# Antibody variants against an AlpA family phage regulatory protein

The target was an AlpA family phage regulatory protein from Burkholderia.

Target sequence: MSTTTERLLRLPTVLGMVGLGKTTIYDMMKEGSFPKPRRVRNLSLWAETEVQAWIRSITLRETSTAQ

Starting antibody Fv, numbered sequentially along each chain: VH: QVQLVQSGAEVKKPGSSVKVSCKASGGTFSKMIIGWVRQAPGQGLEWVGSVLALLDATNYARKFQGRVTITADKSSNIAYMELTSLRFEDTAVYYCARVIVDPSEYPGDESSLILDVWGQGTTVTVSS VL: QSALTQPPSASGSPGQSVTISCTGTYNDGERFASVSWYQQHAGKVPKLMIFEDSRRASGVPDRFSGSKSGNTASLTVSGLQAEDEADYYCSSVAVSTRQIVFGGGTKLTVL

The predicted pose of the binder on its target:
């Protein structure tokens, strides 16, 4: 197990990493499909590890829409 | 408030395919992850895979890769799981469920996934 | 084989406490995220009971509690009641693959 240097990310960085808009990410958090941020004072900060885990979860996407 | 309602029971022959549907109501379907879990008679729960409807992003359990296709129709709010080349051991109840990304309390630890809302299940029987 | 190991059965008399274990089996350094627990009565759909190792889902009685120490998570059912007779599954996520994993299940019998 490696020692992880954790980064806390602000919203603009998160949006750039996942390629999605603010409203989409907040709607996804409401439906549980995107990790919620930590609150530090008045800031919402995401752990980079959790954002990367989310990205990893979707990288196996199949392109077919069999319908 | 979110509800998942599945299609009815299926009887299939070995070598054929089945496609089970899961209709969501009470929420924003396009922003949900819908997962599939099966349970053979007298057996435990087994993960099949999931789809994030917005991106058509799928994640399949290795056991089912090559035989399963999970899709989402955002216009109808229906997720589908299709399993091909059916075998007798594919006889099971197939559940859909909403998957929640559950973040860790601790920095550096990864989020978990939990299944908070379940469909009623669809019995698929594979017999000659 | 499941990477999360549960005893196949457990039992207790009404009013007693029963603890069901869930132990992660290390396979080439695989790590697991926090543990959740599902209850399934015979012929019914599973229901989320515990998540984040120890948090109760909404509507779950206080007599259900969860804990984790090392590689072992535990579900404790105190004040055992007849309606607690069910199958119990632990679940987690294999970090490397982001795959959901279920334990083999424990049939809890109320004597």
């Amino acid at each position: 197990m490696s020692t992880t240097t954790e980064r806390l990310l602000r919203l603009p960085t998160v949006l750039g990493m996942v390629g999605l808009g603010k409203t989409t990410i907040y709607d996804m958090m409401k439906e549980g499909s995107f990790p919620k941020p930590r609150r530090v004072r008045n800031l919402s900060l995401w752990a980079e590890t959790e954002v990367q885990a989310w990205i990893r979860s979707i990288t196996l996407r199949e392109t077919s829409t069999a319908q | 408030q979110v509800q998942l309602v599945q299609s009815g029971a299926e009887v299939k022959k070995p070598g054929s395919s089945v496609k089970v549907s899961c209709k969501a109501s009470g929420g924003t379907f396009s922003k949900m992850i819908i997962g599939w879990v099966r349970q053979a008679p007298g057996q435990g729960l087994e993960w099949v895979g999931s789809v994030l409807a917005l991106l058509d992003a799928t994640n399949y359990a290795r056991k089912f890769q090559g035989r399963v296709t999970i899709t989402a129709d955002k216009s109808s709010n229906i997720a589908y799981m299709e399993l091909t080349s059916l075998r007798f051991e594919d006889t099971a109840v197939y559940y859909c469920a909403r998957v929640i990304v559950d973040p860790s309390e601790y920095p550096g630890d990864e989020s978990s996934l939990i299944l908070d809302v379940w469909g009623q299940g669809t019995t698929v029987t594979v017999s000659s | 084989q499941s990477a999360l190991t549960q005893p196949p059965s457990a039992s207790g008399s009404p009013g007693q406490s029963v603890t069901i274990s869930c132990t992660g089996t290390y396979n080439d350094g695989e790590r697991f995220a926090s543990v959740s627990w599902y209850q399934q009565h015979a012929g019914k759909v599973p229901k989320l009971m515990i998540f984040e190792d120890s948090r109760r889902a909404s509507g779950v009685p206080d007599r259900f509690s969860g804990s984790k120490s090392g590689n072992t998570a535990s579900l404790t059912v105190s004040g055992l009641q007849a309606e607690d007779e069910a199958d119990y599954y632990c679940s987690s996520v294999a970090v490397s693959t982001r795959q959901i994993v279920f334990g083999g299940g424990t049939k809890l019998t109320v004597l």

Every structure and binding outcome below was computed, and none was measured.

## The heavy and light loops

The first variant was heavy Leu55Ile + light Arg31Ser + light Ser96Arg. Heavy Leu55 had grazed target Leu20, Trp54 and Ile58, light Arg31 had grazed target Met1, and light Ser96 had no steady contact. Predicted affinity fell below that of the starting design. Heavy Ile55 reached only target Ile58, light Ser31 had no partner, and light Arg96 brushed target Arg56. Thinner hydrophobic contact or the meeting of like charges may have contributed.

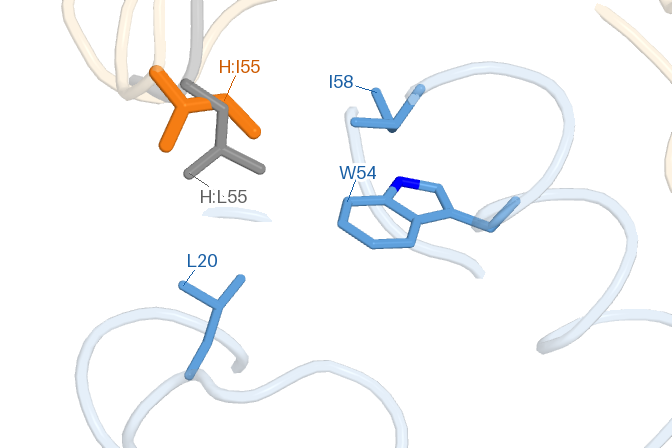
Heavy Leu55Ile with target Leu20, Trp54 and Ile58; close-ups show old side chains in gray, new ones in orange and target residues in blue. These views use one predicted model apiece and draw its polar contacts as dashes; the description keeps to bonds found in a majority of the models.

In heavy Pro107Ala + light Val95Ala, the proline had rested on target Glu6 and Arg38, and the valine's backbone had hydrogen-bonded to target Arg56. The model indicated impaired binding. Heavy Ala107 kept only target Glu6 and the light-chain bond disappeared, suggesting that the smaller side chains supported the loops less well.

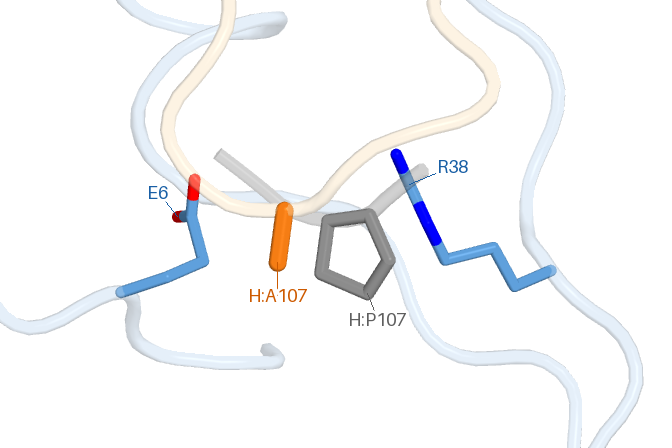
Heavy Pro107Ala with target Glu6 and Arg38.

## CDR-H1 and the helix around target Met28

Heavy Lys31Phe + light Ser96Asp replaced a lysine that lay across target Thr24, Asp27, Met28 and Glu31, with a salt bridge to Asp27 and a backbone hydrogen bond to Ser33. The serine had no stable partner. Binding was expected to increase, and this became the best design so far. Heavy Phe31 lost the bridge and target Thr24 but kept the other contacts, while light Asp96 grazed target Arg56. The ring plausibly suited the nonpolar methionine, although neither swap was tested alone.

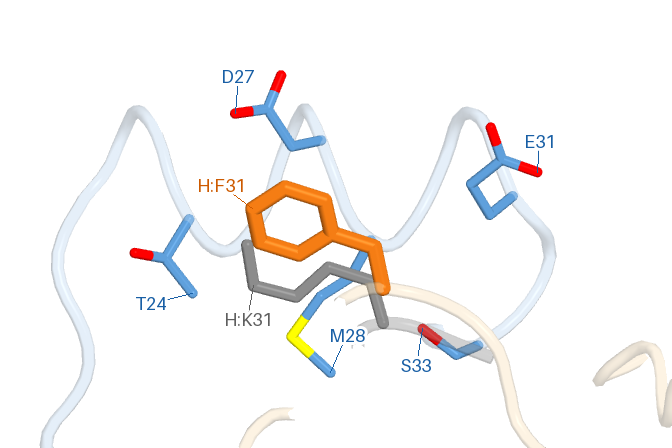
Heavy Lys31Phe with target Thr24, Asp27, Met28, Glu31 and Ser33.

Heavy Gly27Ser + heavy Thr28Ile altered the residues beside target Glu31, which the glycine had brushed and the threonine had held through packing and a backbone hydrogen bond. A large loss in affinity was predicted. Heavy Ser27 gained a hydrogen bond to that glutamate, but heavy Ile28 scarcely reached it and heavy Met32 lost contact, possibly because the loop had shifted.

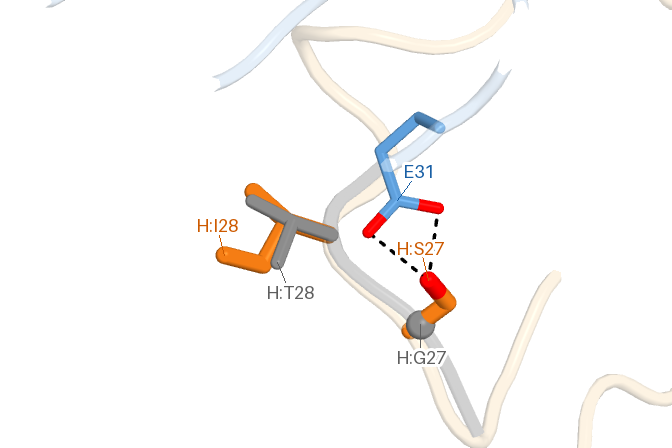
Heavy Thr28Ile + heavy Gly27Ser with target Glu31.

## CDR-H3 and the other heavy loops

Before heavy Ala57Thr + heavy Asp109Asn, the alanine had sat against target Ile58 and the aspartate had skimmed target Thr49 and Glu50. Modelled binding was severely impaired relative to the best design so far. No reliable complex emerged, so crowding by the branched threonine remained a conjecture.

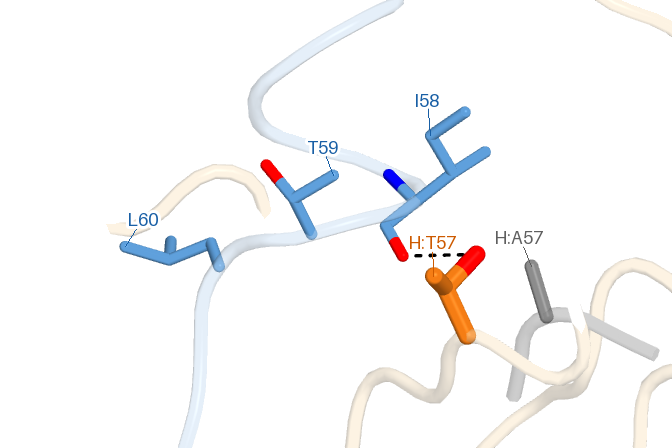
Heavy Ala57Thr with target Ile58, Thr59 and Leu60.

Heavy Arg98Trp + heavy Ser104Asp replaced an arginine salt-bridged to target Glu31 and a serine whose backbone bonded to target Arg38 and Glu50. Binding was expected to decrease sharply. The antibody could not be placed with confidence. Removing the bridge or setting an acid near target Glu50 could each have been responsible.

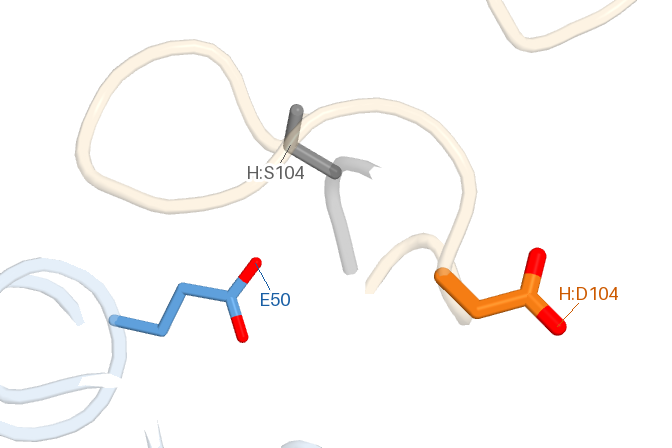
Heavy Ser104Asp, overlaid on the earlier design's pose, with target Glu50.

In heavy Phe31Val + heavy Gly108Asp, the ring had covered target Asp27, Met28 and Glu31, and the glycine had brushed target Glu6 and Thr49. The prediction was a loss in affinity. Heavy Val31 kept the same partners, heavy Asp108 had none, and heavy Ser104 lost its backbone bond to target Arg38. Reduced coverage of the helix or repulsion from target Glu6 may have been the cause.

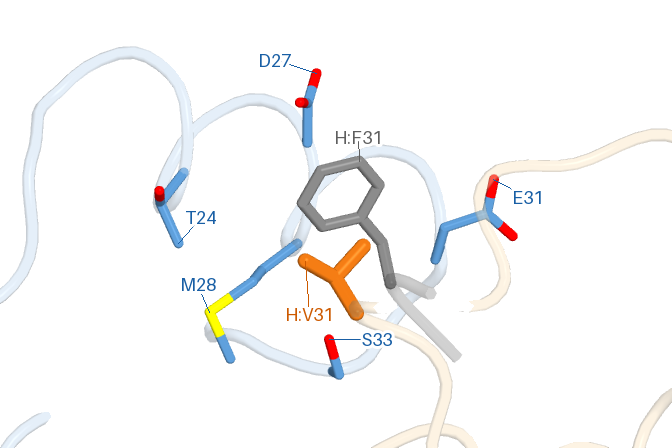
Heavy Phe31Val with target Thr24, Asp27, Met28, Glu31 and Ser33.

Heavy Leu52Gly + heavy Val101Ala shortened two hydrophobic residues. The leucine had touched target Met28, while the valine had nestled against target Ser33, Phe34 and Pro35 and bonded backbone to backbone with Gly32. The model indicated greatly impaired binding. It gave no dependable pose, perhaps because too much nonpolar packing had been removed.

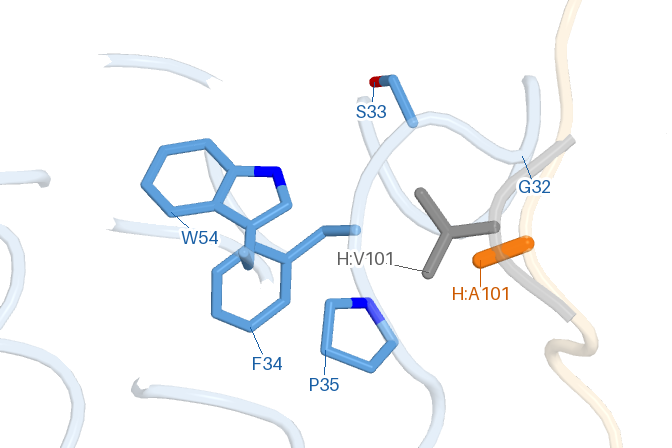
Heavy Val101Ala, overlaid on the earlier design's pose, with target Gly32, Ser33, Phe34, Pro35 and Trp54.

## Target Thr24 to Glu31 and the flanking surfaces

Heavy Thr28Lys + heavy Glu105Arg exchanged the threonine on target Glu31 and a glutamate that grazed target Arg38. Binding was expected to increase, and both swaps were carried forward. Heavy Lys28 preserved the threonine's contacts and added a salt bridge to target Asp27, while heavy Phe31 now reached target Thr24. Heavy Arg105 remained peripheral. Restoring a positive partner for target Asp27 was the likeliest explanation, though it was not isolated.

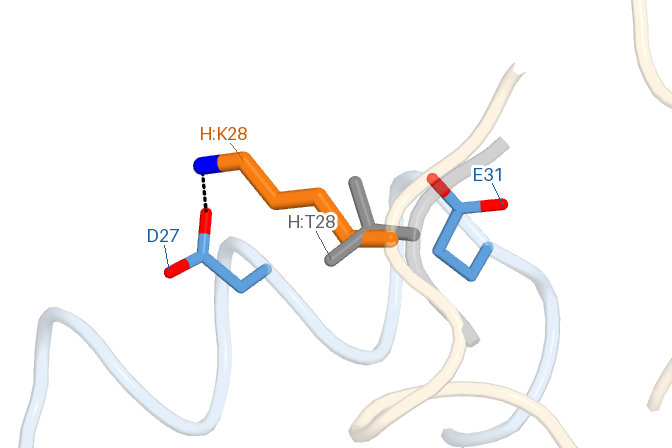
Heavy Thr28Lys with target Asp27 and Glu31.

Heavy Leu54Val + heavy Tyr106Leu involved marginal contacts, the leucine's with target Thr24 and Met28 and the tyrosine's with target Arg38. Predicted affinity was essentially unchanged, and the variant was not retained. Heavy Val54 still brushed target Met28, and heavy Leu106 had no partner. Heavy Leu52 left target Met28 while heavy Leu55 settled on target Trp54, possibly in compensation.

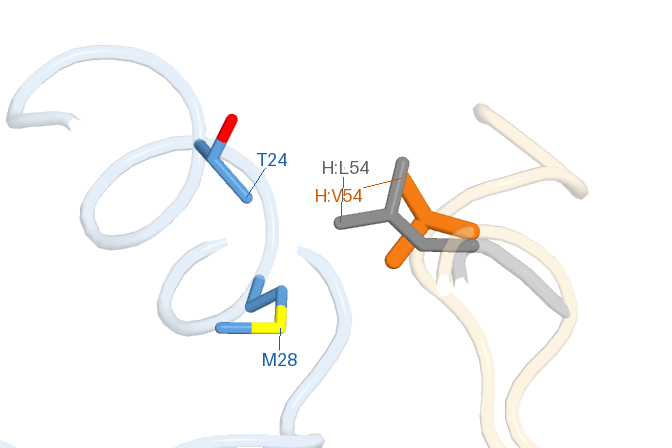
Heavy Leu54Val with target Thr24 and Met28.

In heavy Phe31Trp + heavy Gly108Ile + light Gly29Asn, the phenylalanine had spanned target Thr24 to Glu31, the heavy glycine's backbone had bonded to target Glu6, and the light glycine had no steady contact. Modelled binding was markedly impaired. Heavy Trp31 lost target Thr24, heavy Ile108 touched target Glu6 without the bond, and light Asn29 had no partner. Either heavy-chain residue may have been too bulky.

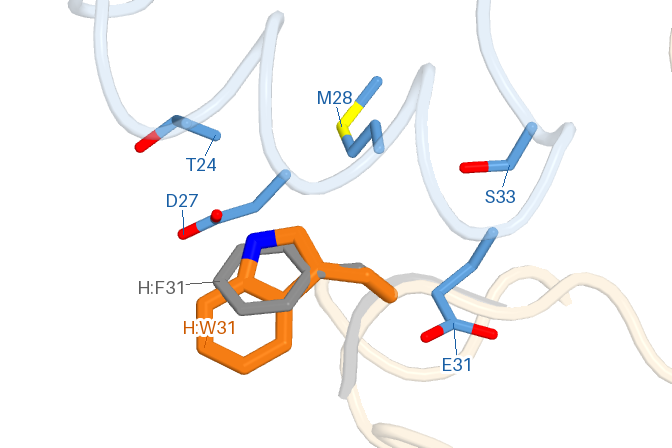
Heavy Phe31Trp with target Thr24, Asp27, Met28, Glu31 and Ser33.

Heavy Phe31Tyr + heavy Gly108Asn revisited the same helix contact and bond to target Glu6. Binding was expected to stay about level, leaving the best design so far in place. Heavy Tyr31 reproduced every phenylalanine contact, and heavy Asn108 bonded to the backbone of target Thr4 and Glu6. Both swaps apparently preserved the roles of the old residues.

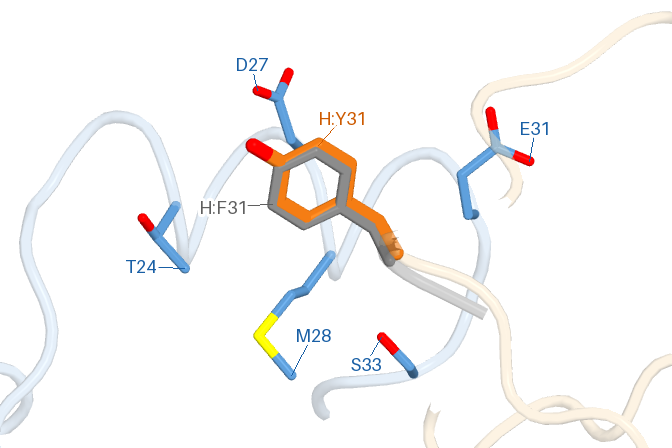
Heavy Phe31Tyr with target Thr24, Asp27, Met28, Glu31 and Ser33.

## CDR-H3 with CDR-L3 and the neighboring loops

Before heavy Asp102Thr + heavy Pro103Lys + light Asp96Ser, the heavy aspartate had no steady contact, the proline had rested on target Lys36, and the light aspartate had grazed target Arg56. A gain in affinity was predicted, making this the best design so far. Heavy Thr102 brushed target Glu50, heavy Lys103 stayed on target Lys36, and the restored light Ser96 grazed target Leu60. Heavy Ser104 gained a hydrogen bond to target Glu50. Removing a nearby acid or freeing the proline-constrained backbone may have allowed that closer fit.

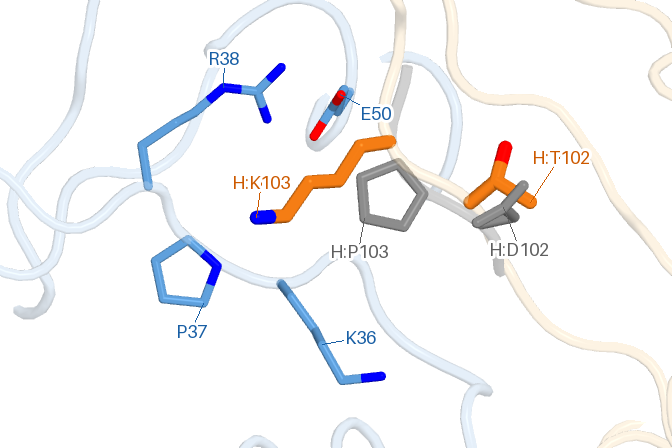
Heavy Pro103Lys + heavy Asp102Thr with target Lys36, Pro37, Arg38 and Glu50.

In heavy Ser50Gly + heavy Pro107Val + light Arg98Ile, the serine had no partner and the proline had skimmed target Thr4 and Glu6. The arginine had lain against target Ser57 and Leu60, hydrogen-bonding to the former. The model indicated impaired binding. Neither new heavy residue held the target, and light Ile98 kept only its packing on target Ser57. The arginine's reach and polar tip were probably missed.

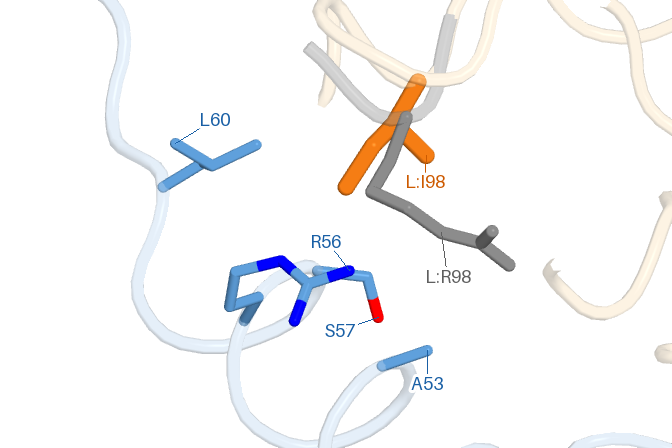
Light Arg98Ile with target Ala53, Arg56, Ser57 and Leu60.

Heavy Phe31Leu + heavy Leu52Gly changed two residues that had both pressed on target Met28. Binding was expected to decrease steeply. Heavy Leu31 lost target Thr24 and heavy Gly52 made no steady contact, although heavy Leu54 now met the methionine. Both variants containing heavy Gly52 fared very poorly, suggesting a need for a side chain there, but each carried another swap.

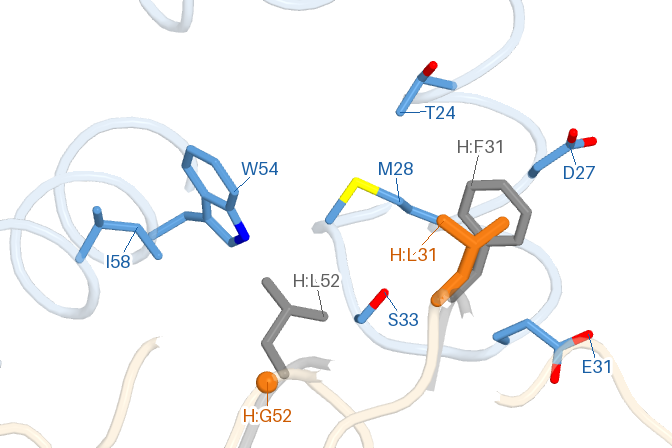
Heavy Phe31Leu + heavy Leu52Gly with target Thr24, Asp27, Met28, Glu31, Ser33, Trp54 and Ile58.

Heavy Gly108Ala + heavy Ser111Gly replaced the glycine bonded to target Glu6 and a serine resting on target Glu50. No appreciable change in affinity was predicted, and neither swap was kept. Heavy Ala108 preserved the bond and added contact with target Thr4, perhaps offsetting the looser contact of heavy Gly111 with target Glu50.

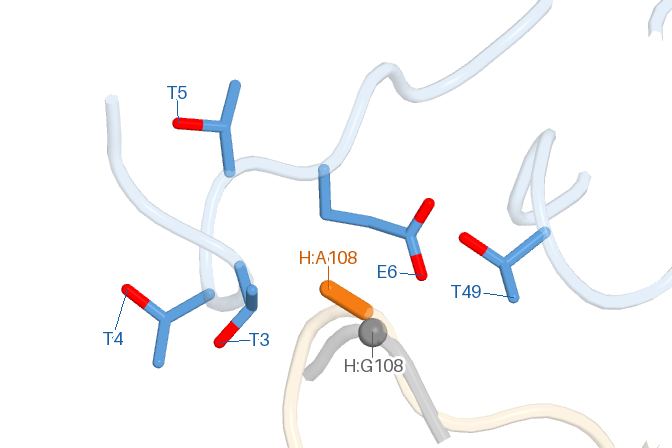
Heavy Gly108Ala with target Thr3, Thr4, Thr5, Glu6 and Thr49.

In heavy Lys103Met + heavy Ser111Arg + light Val95Lys, the old residues had touched target Lys36, Glu50 and, faintly, Arg56, respectively. Modelled binding was about the same, so the variant was set aside. Heavy Met103 moved to target Arg38, heavy Arg111 reached target Ala53 and Ser57, and light Lys95 had no partner. The new packing may have balanced the loss of hydrogen bonds to target Glu50 and Glu6.

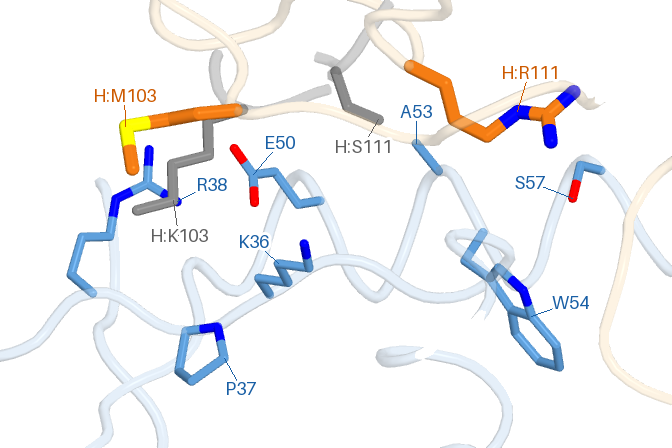
Heavy Lys103Met + heavy Ser111Arg with target Lys36, Pro37, Arg38, Glu50, Ala53, Trp54 and Ser57.

Heavy Phe31Tyr + heavy Thr58Ile + heavy Pro107Asp replaced the ring on the target helix, a threonine grazing target Arg61 and the proline near target Thr4 and Glu6. Binding was expected to stay roughly level with the best design so far, which was retained. Heavy Tyr31 and Ile58 kept their predecessors' contacts, while heavy Asp107 had none. Bonds to target Arg38 and Glu6 were lost, and the contacts did not clearly explain why this cost so little.

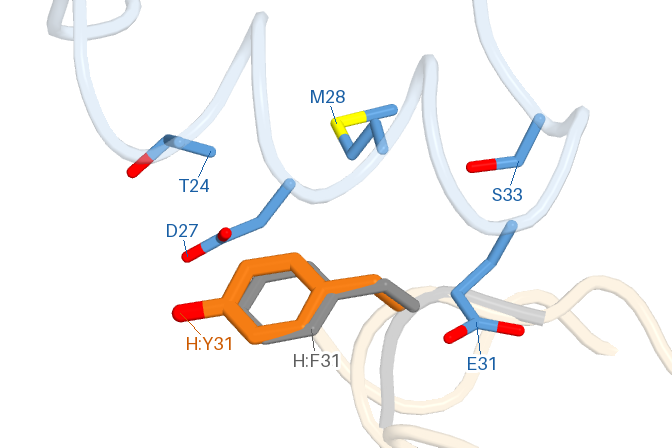
Heavy Phe31Tyr with target Thr24, Asp27, Met28, Glu31 and Ser33.

## The final design and the target's preferences

The best design overall carried heavy Thr28Lys + Lys31Phe + Asp102Thr + Pro103Lys + Glu105Arg, with the original light chain. Its interface was modelled with confidence, and its predicted binding was far better than at the start.

Final sequence: VH: QVQLVQSGAEVKKPGSSVKVSCKASGGKFSFMIIGWVRQAPGQGLEWVGSVLALLDATNYARKFQGRVTITADKSSNIAYMELTSLRFEDTAVYYCARVIVTKSRYPGDESSLILDVWGQGTTVTVSS VL: QSALTQPPSASGSPGQSVTISCTGTYNDGERFASVSWYQQHAGKVPKLMIFEDSRRASGVPDRFSGSKSGNTASLTVSGLQAEDEADYYCSSVAVSTRQIVFGGGTKLTVL

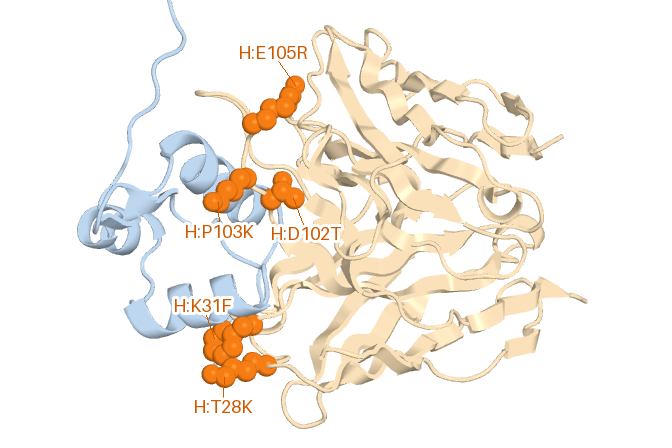
The final complex, with the target in pale blue, the binder in pale orange and side chains that differ from the start as orange spheres.

Although swaps were always tested in combination, the predictions favored a single aromatic ring, Phe or Tyr, at heavy 31 over target Met28. They also favored positive partners for the adjacent acids, with heavy Lys28 at target Asp27 and heavy Arg98 at target Glu31. The preferred designs kept hydrophobic heavy Leu52 near target Met28 and heavy Val101 against the Gly32 to Pro35 loop. Small, polar heavy Ser104 bonded to target Arg38 and Glu50, heavy Glu110 paired with target Arg56, and long, polar light Arg98 reached target Ser57 and Leu60. Heavy 108 accommodated Gly, Ala or Asn beside target Glu6.

The predictions disfavored variants with Val, Leu or Trp at heavy 31, Ile at heavy 28, Thr at heavy 57, Asp at heavy 104, or Asp or Ile at heavy 108. They also argued against trimming the hydrophobic side chains at heavy 52 and 101 or giving up the arginine at position 98 of either chain.